# Side-chain swaps in a minibinder against a NIPSNAP domain-containing protein

The target was a NIPSNAP domain-containing protein from Bacteroidota.

Target sequence: MYIVRDIFQLKFGMFKEAIAAMRKASKHNLLPSQQFTILSDFTGDAYRLVLESNYSSLAEFEHFLTHGMADPKWQEFYGEFKNYIVSSHREIMKRHDVS

Starting binder, the first template: GPTEKEEKEVRKLLKALDSGKGPKKVAKKALKRRVFVLLENTDPYSEIGQILRRLVSFTSNYVLFHPGDFDFNFDFD

Folding the sequences together gives this model.
Amino acid sequence: MYIVRDIFQLKFGMFKEAIAAMRKASKHNLLPSQQFTILSDFTGDAYRLVLESNYSSLAEFEHFLTHGMADPKWQEFYGEFKNYIVSSHREIMKRHDVS
Amino acid sequence: GPTEKEEKEVRKLLKALDSGKGPKKVAKKALKRRVFVLLENTDPYSEIGQILRRLVSFTSNYVLFHPGDFDFNFDFD
Repeated sequence: MYIVRDIFQLKFGMFKEAIAAMRKASKHNLLPSQQFTILSDFTGDAYRLVLESNYSSLAEFEHFLTHGMADPKWQEFYGEFKNYIVSSHREIMKRHDVS
Repeated sequence: GPTEKEEKEVRKLLKALDSGKGPKKVAKKALKRRVFVLLENTDPYSEIGQILRRLVSFTSNYVLFHPGDFDFNFDFD
């Protein structure tokens, strides 16, 4: 089980636009079909939007990279979304079940 | 783990990545070589596993920031 965390640094003042774009993407099923969580900064460095997505395998994540992102609606969403961000950073974390 | 041929290809990709030449080509080749699958089947703390982690990290970040650089009907030929 892997968690992919995408940390987006937003342009100053663009939070509402960025979250609206994410809400639209969710309604059109453009985000991975896995469970995902959208977070923002509360403290710490300001203007961060974080997407955490769960994948059962790295092959499943590779499939999203090569096929999910090929959807024209996904490309339209991301073309809009990129206007609101300065930079992005992605971390792939492995989940260890300790319970 | 990866075969001897796969290790040779993976090490060549790392050298290309470290040289800074053609980051798009490196990401494309990494996907073609299925480095995500190779990493999942490799001890991530071995020498080759650490190389694969660097390639997977680079490729996943490159695609995130540059999705328009790829024809998403990946032609692996």

Every structure and every effect on binding described here came from computation rather than experiment.

## Binder helix 4 and the loops

The first mutant changed binder leucine 64 to aspartate. From helix 4, Leu64 lay against target Asp6, Phe8, Ser88 and Arg90, and its backbone hydrogen-bonded to target Tyr78. Versus the template, this mutant was predicted to be the weaker binder. Asp64 formed a salt bridge with Arg90 and a hydrogen bond with Tyr78, but sat close to the like charge of Asp6. That repulsion and the loss of nonpolar packing probably outweighed the gains.

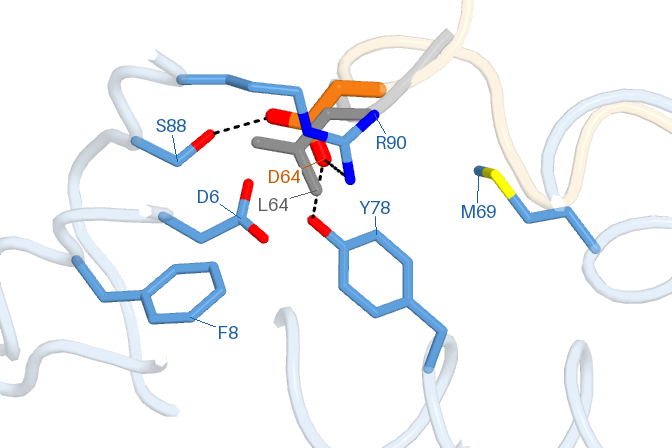
Leucine 64 to aspartate near target Asp6, Tyr78 and Arg90, with the old side chain gray, the new one orange and target residues blue. In every panel, a dashed line is a polar contact in that particular model; the text goes by what most predictions agree on, which may be fewer bonds.

The next mutant combined arginine 34 to glutamine, phenylalanine 36 to valine and leucine 64 to methionine. Binder Arg34, in a loop, made a salt bridge with target Glu62, while Phe36 in helix 3 covered target Leu58, Phe61, Glu62 and Leu65. With these swaps introduced, binding was expected to weaken greatly. No reliable bound arrangement emerged. Losing a charge pair and an aromatic ring could both have hurt, but neither was tested alone here.

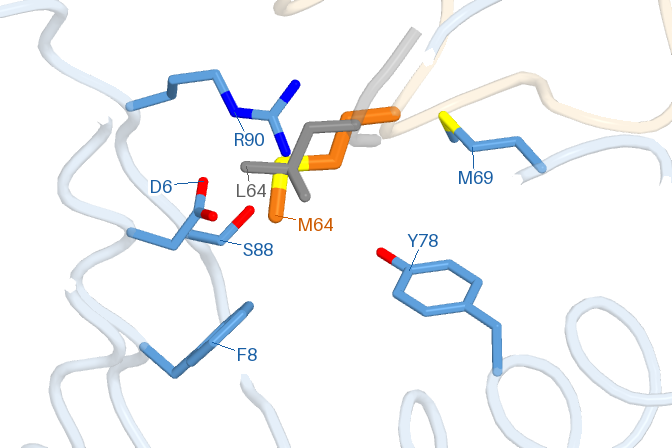
Leucine 64 to methionine near target Asp6, Phe8, Tyr78 and Arg90.

Binder Phe74, a loop residue, only grazed target Thr66. On changing phenylalanine 74 to tryptophan, what we saw was much looser predicted binding. The binder could no longer be placed with confidence. Such a light contact did not explain so large a loss, though the bigger ring may have disturbed the loop.

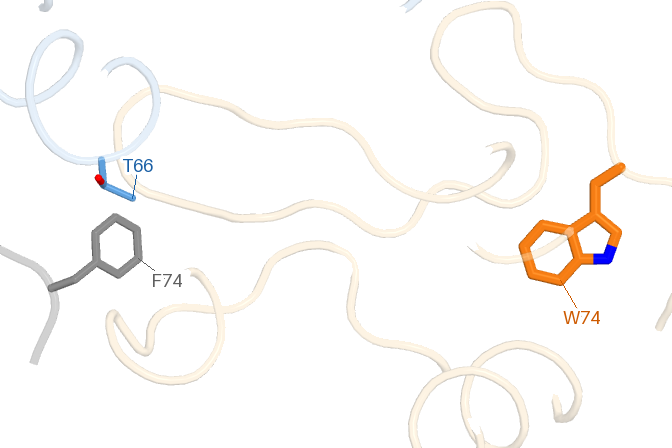
Phenylalanine 74 to tryptophan beside target Thr66, with the mutant laid onto the template's pose.

Here arginine 34 to methionine, glutamate 40 to lysine and phenylalanine 72 to methionine were examined together. Binder Glu40, in helix 3, touched target Ser57 and Leu58 and hydrogen-bonded to the Leu58 backbone. Binder Phe72 reached from a loop to target Met69, Ala70 and Gln75. Modelled binding was sharply diminished, and the new contacts were uncertain. Methionine could not replace Arg34's salt bridge, nor could lysine accept a hydrogen bond as glutamate does, so several causes were plausible.

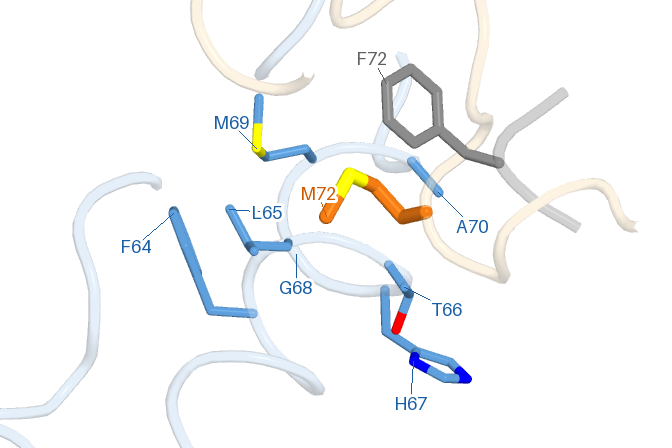
Phenylalanine 72 to methionine near target Thr66, Met69 and Ala70, with the mutant laid onto the template's pose.

## Around target Thr66 and the Arg90 strand

In binder helix 2, Leu31 rested on target Thr66. The binder with leucine 31 to isoleucine was a comparable hit to the template in the predictions, and the swap was not kept. Ile31 met the same threonine, suggesting that either nonpolar shape could serve.

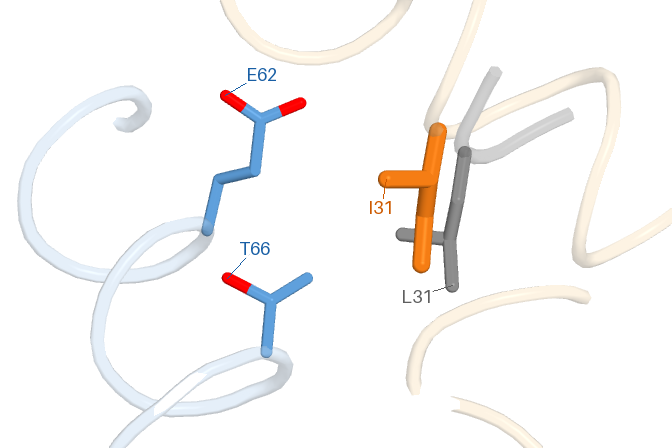
Leucine 31 to isoleucine beside target Glu62 and Thr66.

Binder Asn61, in helix 4, lay against target Arg90 and hydrogen-bonded to its backbone. Given the swap of asparagine 61 to methionine, the binder was computed to bind about as before, and the template stood. Met61 gave up the hydrogen bond but touched target His89 and Arg90, while binder Leu64 shifted from target Asp6, Phe8 and Ser88 toward Tyr78. The gains and losses apparently balanced.

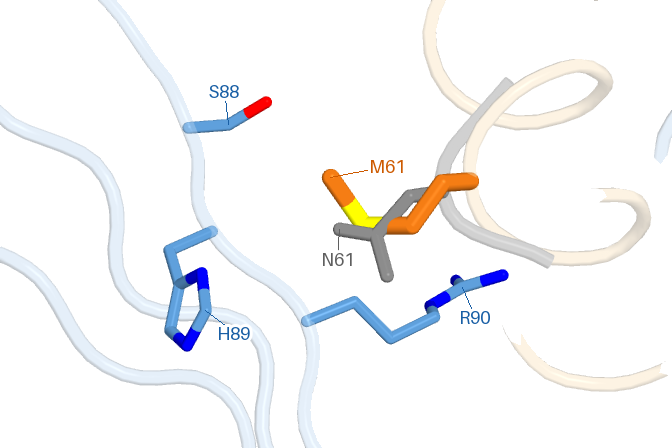
Asparagine 61 to methionine alongside target Ser88, His89 and Arg90.

Arginine 34 to leucine, glutamate 40 to histidine and phenylalanine 74 to valine altered the binder's partners for target Glu62, Leu58 and Thr66, respectively. Against the template, this was predicted to be a far weaker binder. No dependable complex was obtained. Removing both charged side chains may have cost their polar contacts, but the smaller residue at 74 could also have contributed.

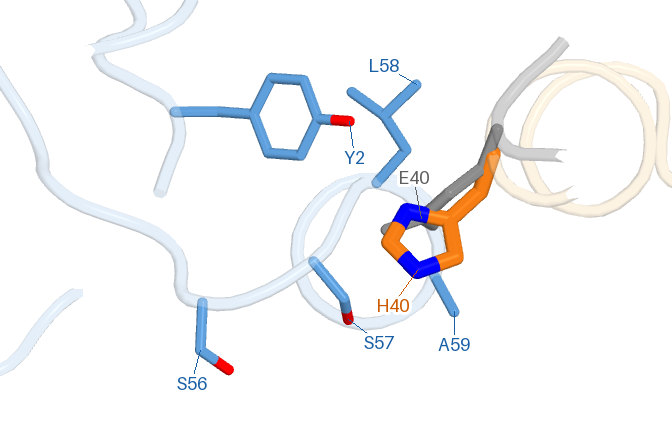
Glutamate 40 to histidine near target Tyr2, Ser57 and Leu58.

Binder Phe65, in helix 4, made only glancing contact with target Lys82, Ser87 and Ser88. When phenylalanine 65 to aspartate was introduced, predicted binding improved. Asp65 hydrogen-bonded to Ser88, and a small charged group probably suited these polar neighbours better than a poorly packed ring. This mutant became the template.

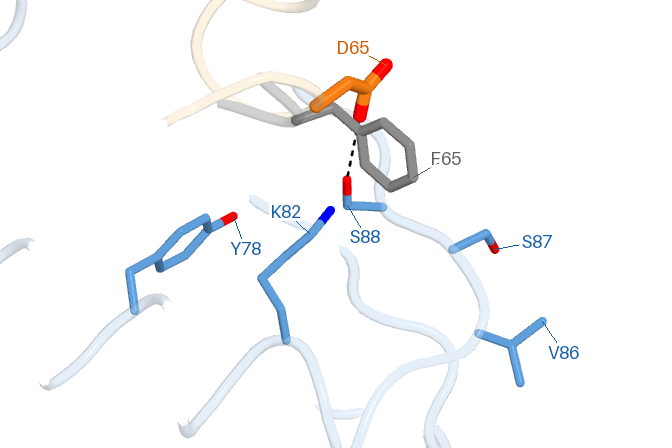
Phenylalanine 65 to aspartate near target Lys82, Ser87 and Ser88.

## The binder loops and neighbouring helices

Binder Gly68 sat in a loop without lasting contact with the target. On changing glycine 68 to leucine, we saw steady binding in the model, so glycine stayed. Leu68 reached target Gln75, but binder Phe72 lost touch with target Ala70, which may have cancelled the benefit.

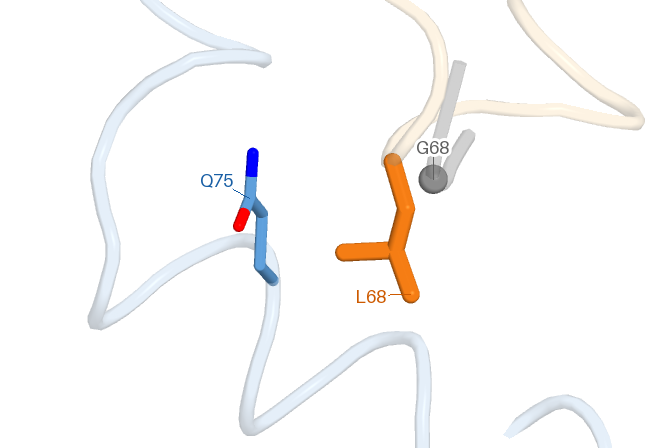
Glycine 68 to leucine beside target Gln75.

Next, valine 56 to arginine, asparagine 61 to glutamate and phenylalanine 76 to histidine were examined. In binder helix 4, Val56 brushed target Ile92 and Asn61 held the target Arg90 backbone, while the binder's loop residue Phe76 leaned on target Thr66. Computed binding was greatly diminished. Without a trustworthy bound structure, the effects of two new charges and a more polar ring could not be separated.

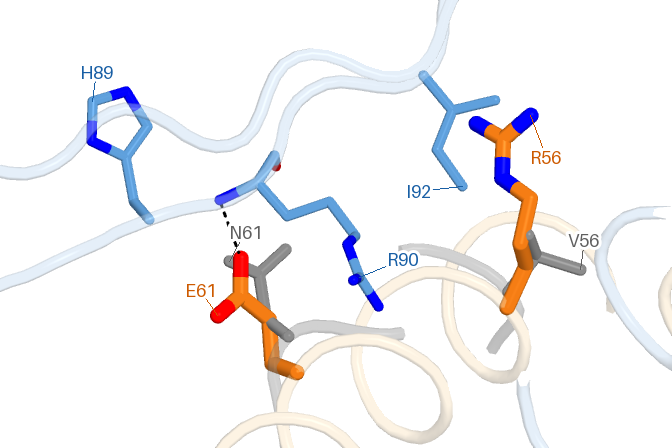
Asparagine 61 to glutamate and valine 56 to arginine near target His89, Arg90 and Ile92.

Arginine 34 to tyrosine replaced only the binder's salt-bridge partner for target Glu62. This binder was a weaker predicted hit than the template. Tyr34 scarcely reached Glu62 and had no positive charge to offer it. This supported a role for the salt bridge, consistent with the losses in the combined mutants that lacked Arg34.

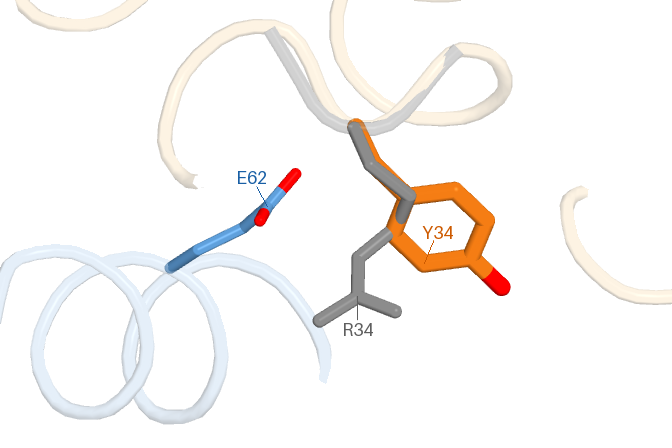
Arginine 34 to tyrosine opposite target Glu62.

In this template, binder Phe72 rested on target Ala70. After the swap of phenylalanine 72 to tyrosine, the binder was expected to bind much as before. Tyr72 lay on target Thr66 instead, and binder Phe76 gained contact with target Glu62. The loop seemed able to settle either ring, and phenylalanine was retained.

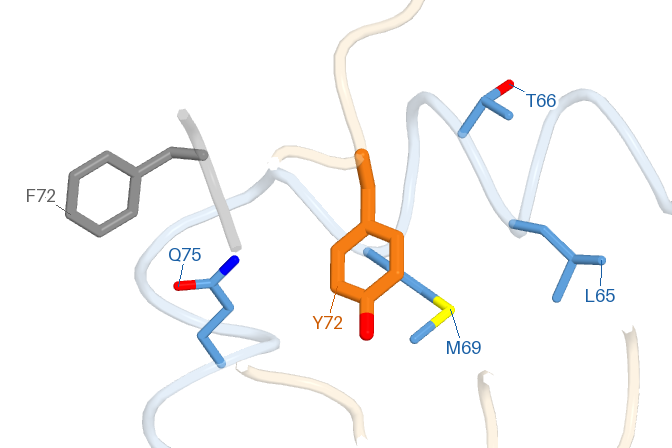
Phenylalanine 72 to tyrosine near target Thr66, Met69 and Gln75, with the template laid onto the mutant's pose.

Asparagine 61 to threonine shortened the binder side chain that bonded to the target Arg90 backbone. Versus the template, it was modelled as an equally good binder and was not adopted. Thr61 hardly touched Arg90. Binder Leu64 exchanged target Phe8 and its hydrogen bond to Tyr78 for target Met69 and Trp74, and binder Val37 left target Ala59. As with methionine, Asn61's hydrogen bond appeared dispensable.

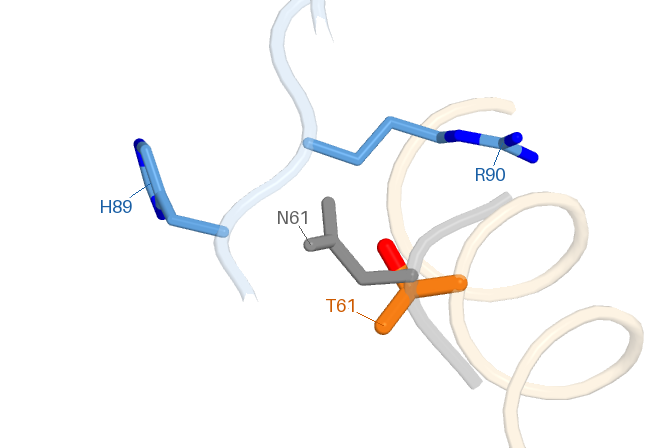
Asparagine 61 to threonine beside target His89 and Arg90.

## The target's helical face, from Leu58 to Tyr78

Another mutant joined glutamate 40 to threonine, leucine 64 to valine and phenylalanine 74 to tyrosine. In the template, Glu40 touched target Tyr2, Ser57 and Leu58, Leu64 had its starting contacts, and Phe74 lay on target Thr66. With these swaps in place, predicted binding weakened severely. Thr40 only skimmed Leu58, and Tyr74 had no stable partner. Val64 kept target Arg90 and the backbone bond to target Tyr78 but lost its other contacts, and binder Val37 came off target Ala59. Shorter side chains probably thinned the interface, though no single swap could be blamed.

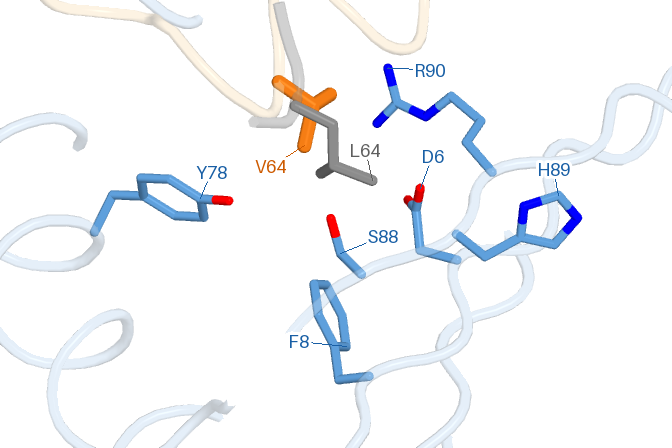
Leucine 64 to valine near target Asp6, Phe8, Tyr78 and Arg90.

Binder Pro67, in the loop after helix 4, sat against target Trp74 and Tyr78. On changing proline 67 to valine, what we saw was tighter computed binding. Val67 kept both aromatic partners and added target Met69 and Gln75. Binder Leu64 also gained Met69 and Trp74, giving up target Phe8, Ser88 and its backbone bond to Tyr78. A branched side chain on a freer backbone likely fitted this largely nonpolar patch better. This became the template, carrying Asp65 and Val67.

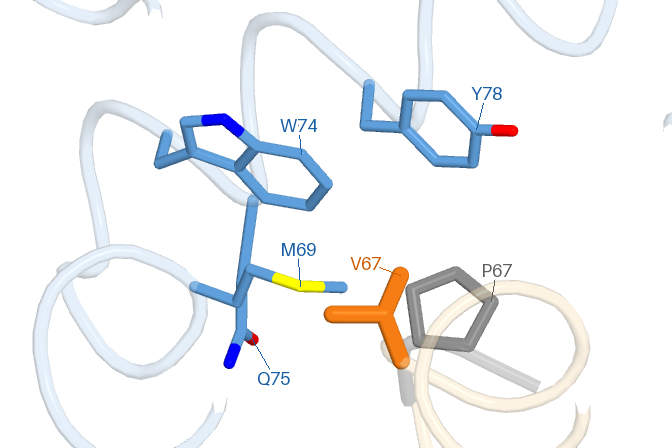
Proline 67 to valine among target Met69, Trp74, Gln75 and Tyr78.

Glutamate 40 to tyrosine, serine 60 to tyrosine and phenylalanine 72 to leucine were then examined. Binder Glu40 still held the target Leu58 backbone, and Phe72 now met target Thr66, Met69 and Ala70. Ser60, in binder helix 4, touched target Phe61 and bonded through its backbone to target Arg90. Predicted binding was heavily diminished, with no clear placement of the binder. The two tyrosines may have crowded the interface, but no contacts were available to confirm this.

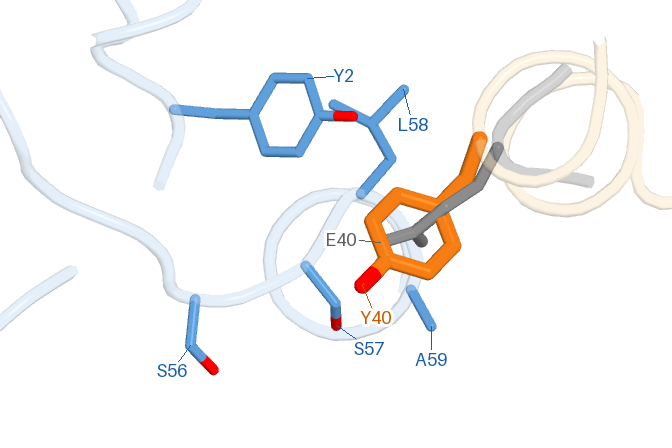
Glutamate 40 to tyrosine near target Tyr2, Ser57 and Leu58.

Lysine 24 to glutamate and leucine 31 to isoleucine, in binder helix 2, came together with valine 35 to alanine in helix 3. Of the old residues, only Leu31 consistently touched the target, at Thr66. This binder was a stronger predicted hit than the template and replaced it. Ile31 stayed on Thr66, while Glu24 and Ala35 made no lasting contact. Binder Val67 gained a backbone hydrogen bond to target Gln75, and binder Asp65 lost one to target Lys82. These contacts did not readily explain the gain. Ile31 alone had been neutral earlier, so an indirect effect of the other swaps, or of the combination, was possible.

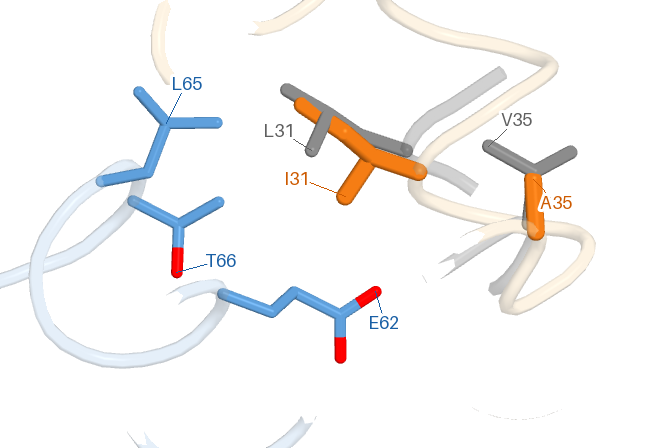
Leucine 31 to isoleucine and valine 35 to alanine near target Glu62, Leu65 and Thr66.

## The whole interface

That mutant was the best overall, carrying Glu24, Ile31, Ala35, Asp65 and Val67. It was predicted to bind far better than the starting binder, through a confidently modelled interface.

Final binder: GPTEKEEKEVRKLLKALDSGKGPEKVAKKAIKRRAFVLLENTDPYSEIGQILRRLVSFTSNYVLDHVGDFDFNFDFD

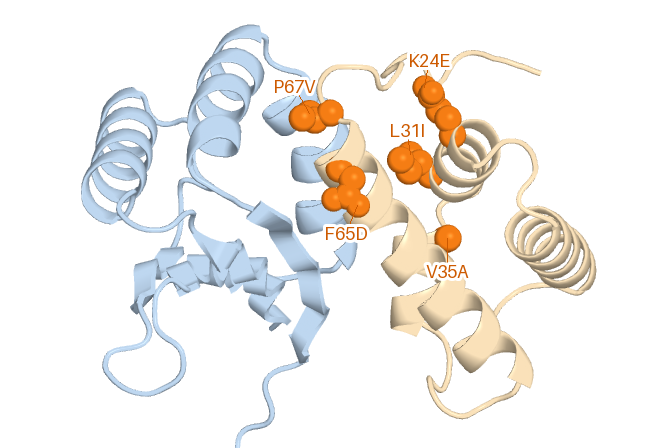
The final complex, with the target pale blue, the binder pale orange and side chains that differ from the start as orange spheres.

The predictions favored a binder that covered the target's helical face with nonpolar side chains. Binder Phe36, Val37, Leu39 and Val63 lay over the stretch from target Leu58 to Leu65, although none was tested alone. Binder Leu64 and Val67 shared target Met69, Trp74 and Tyr78, with valine preferred to proline at 67. Near target Thr66, the binder did well with leucine or isoleucine at 31, phenylalanine or tyrosine at 72, and phenylalanine at 74.

Around this packing, the predictions favored matched polar groups: binder Arg34 against target Glu62, and aspartate over phenylalanine at 65, though its bond to target Ser88 was not among the final contacts. Binder Glu40, bonded to target Tyr2 and the Leu58 backbone, looked worth keeping but was only ever replaced alongside other swaps. Binder positions 61 and 68 tolerated the swaps made singly. The predictions disfavored aspartate at 64 beside target Asp6, loss of the positive charge at 34, tryptophan at 74, and replacing several contacting side chains at once.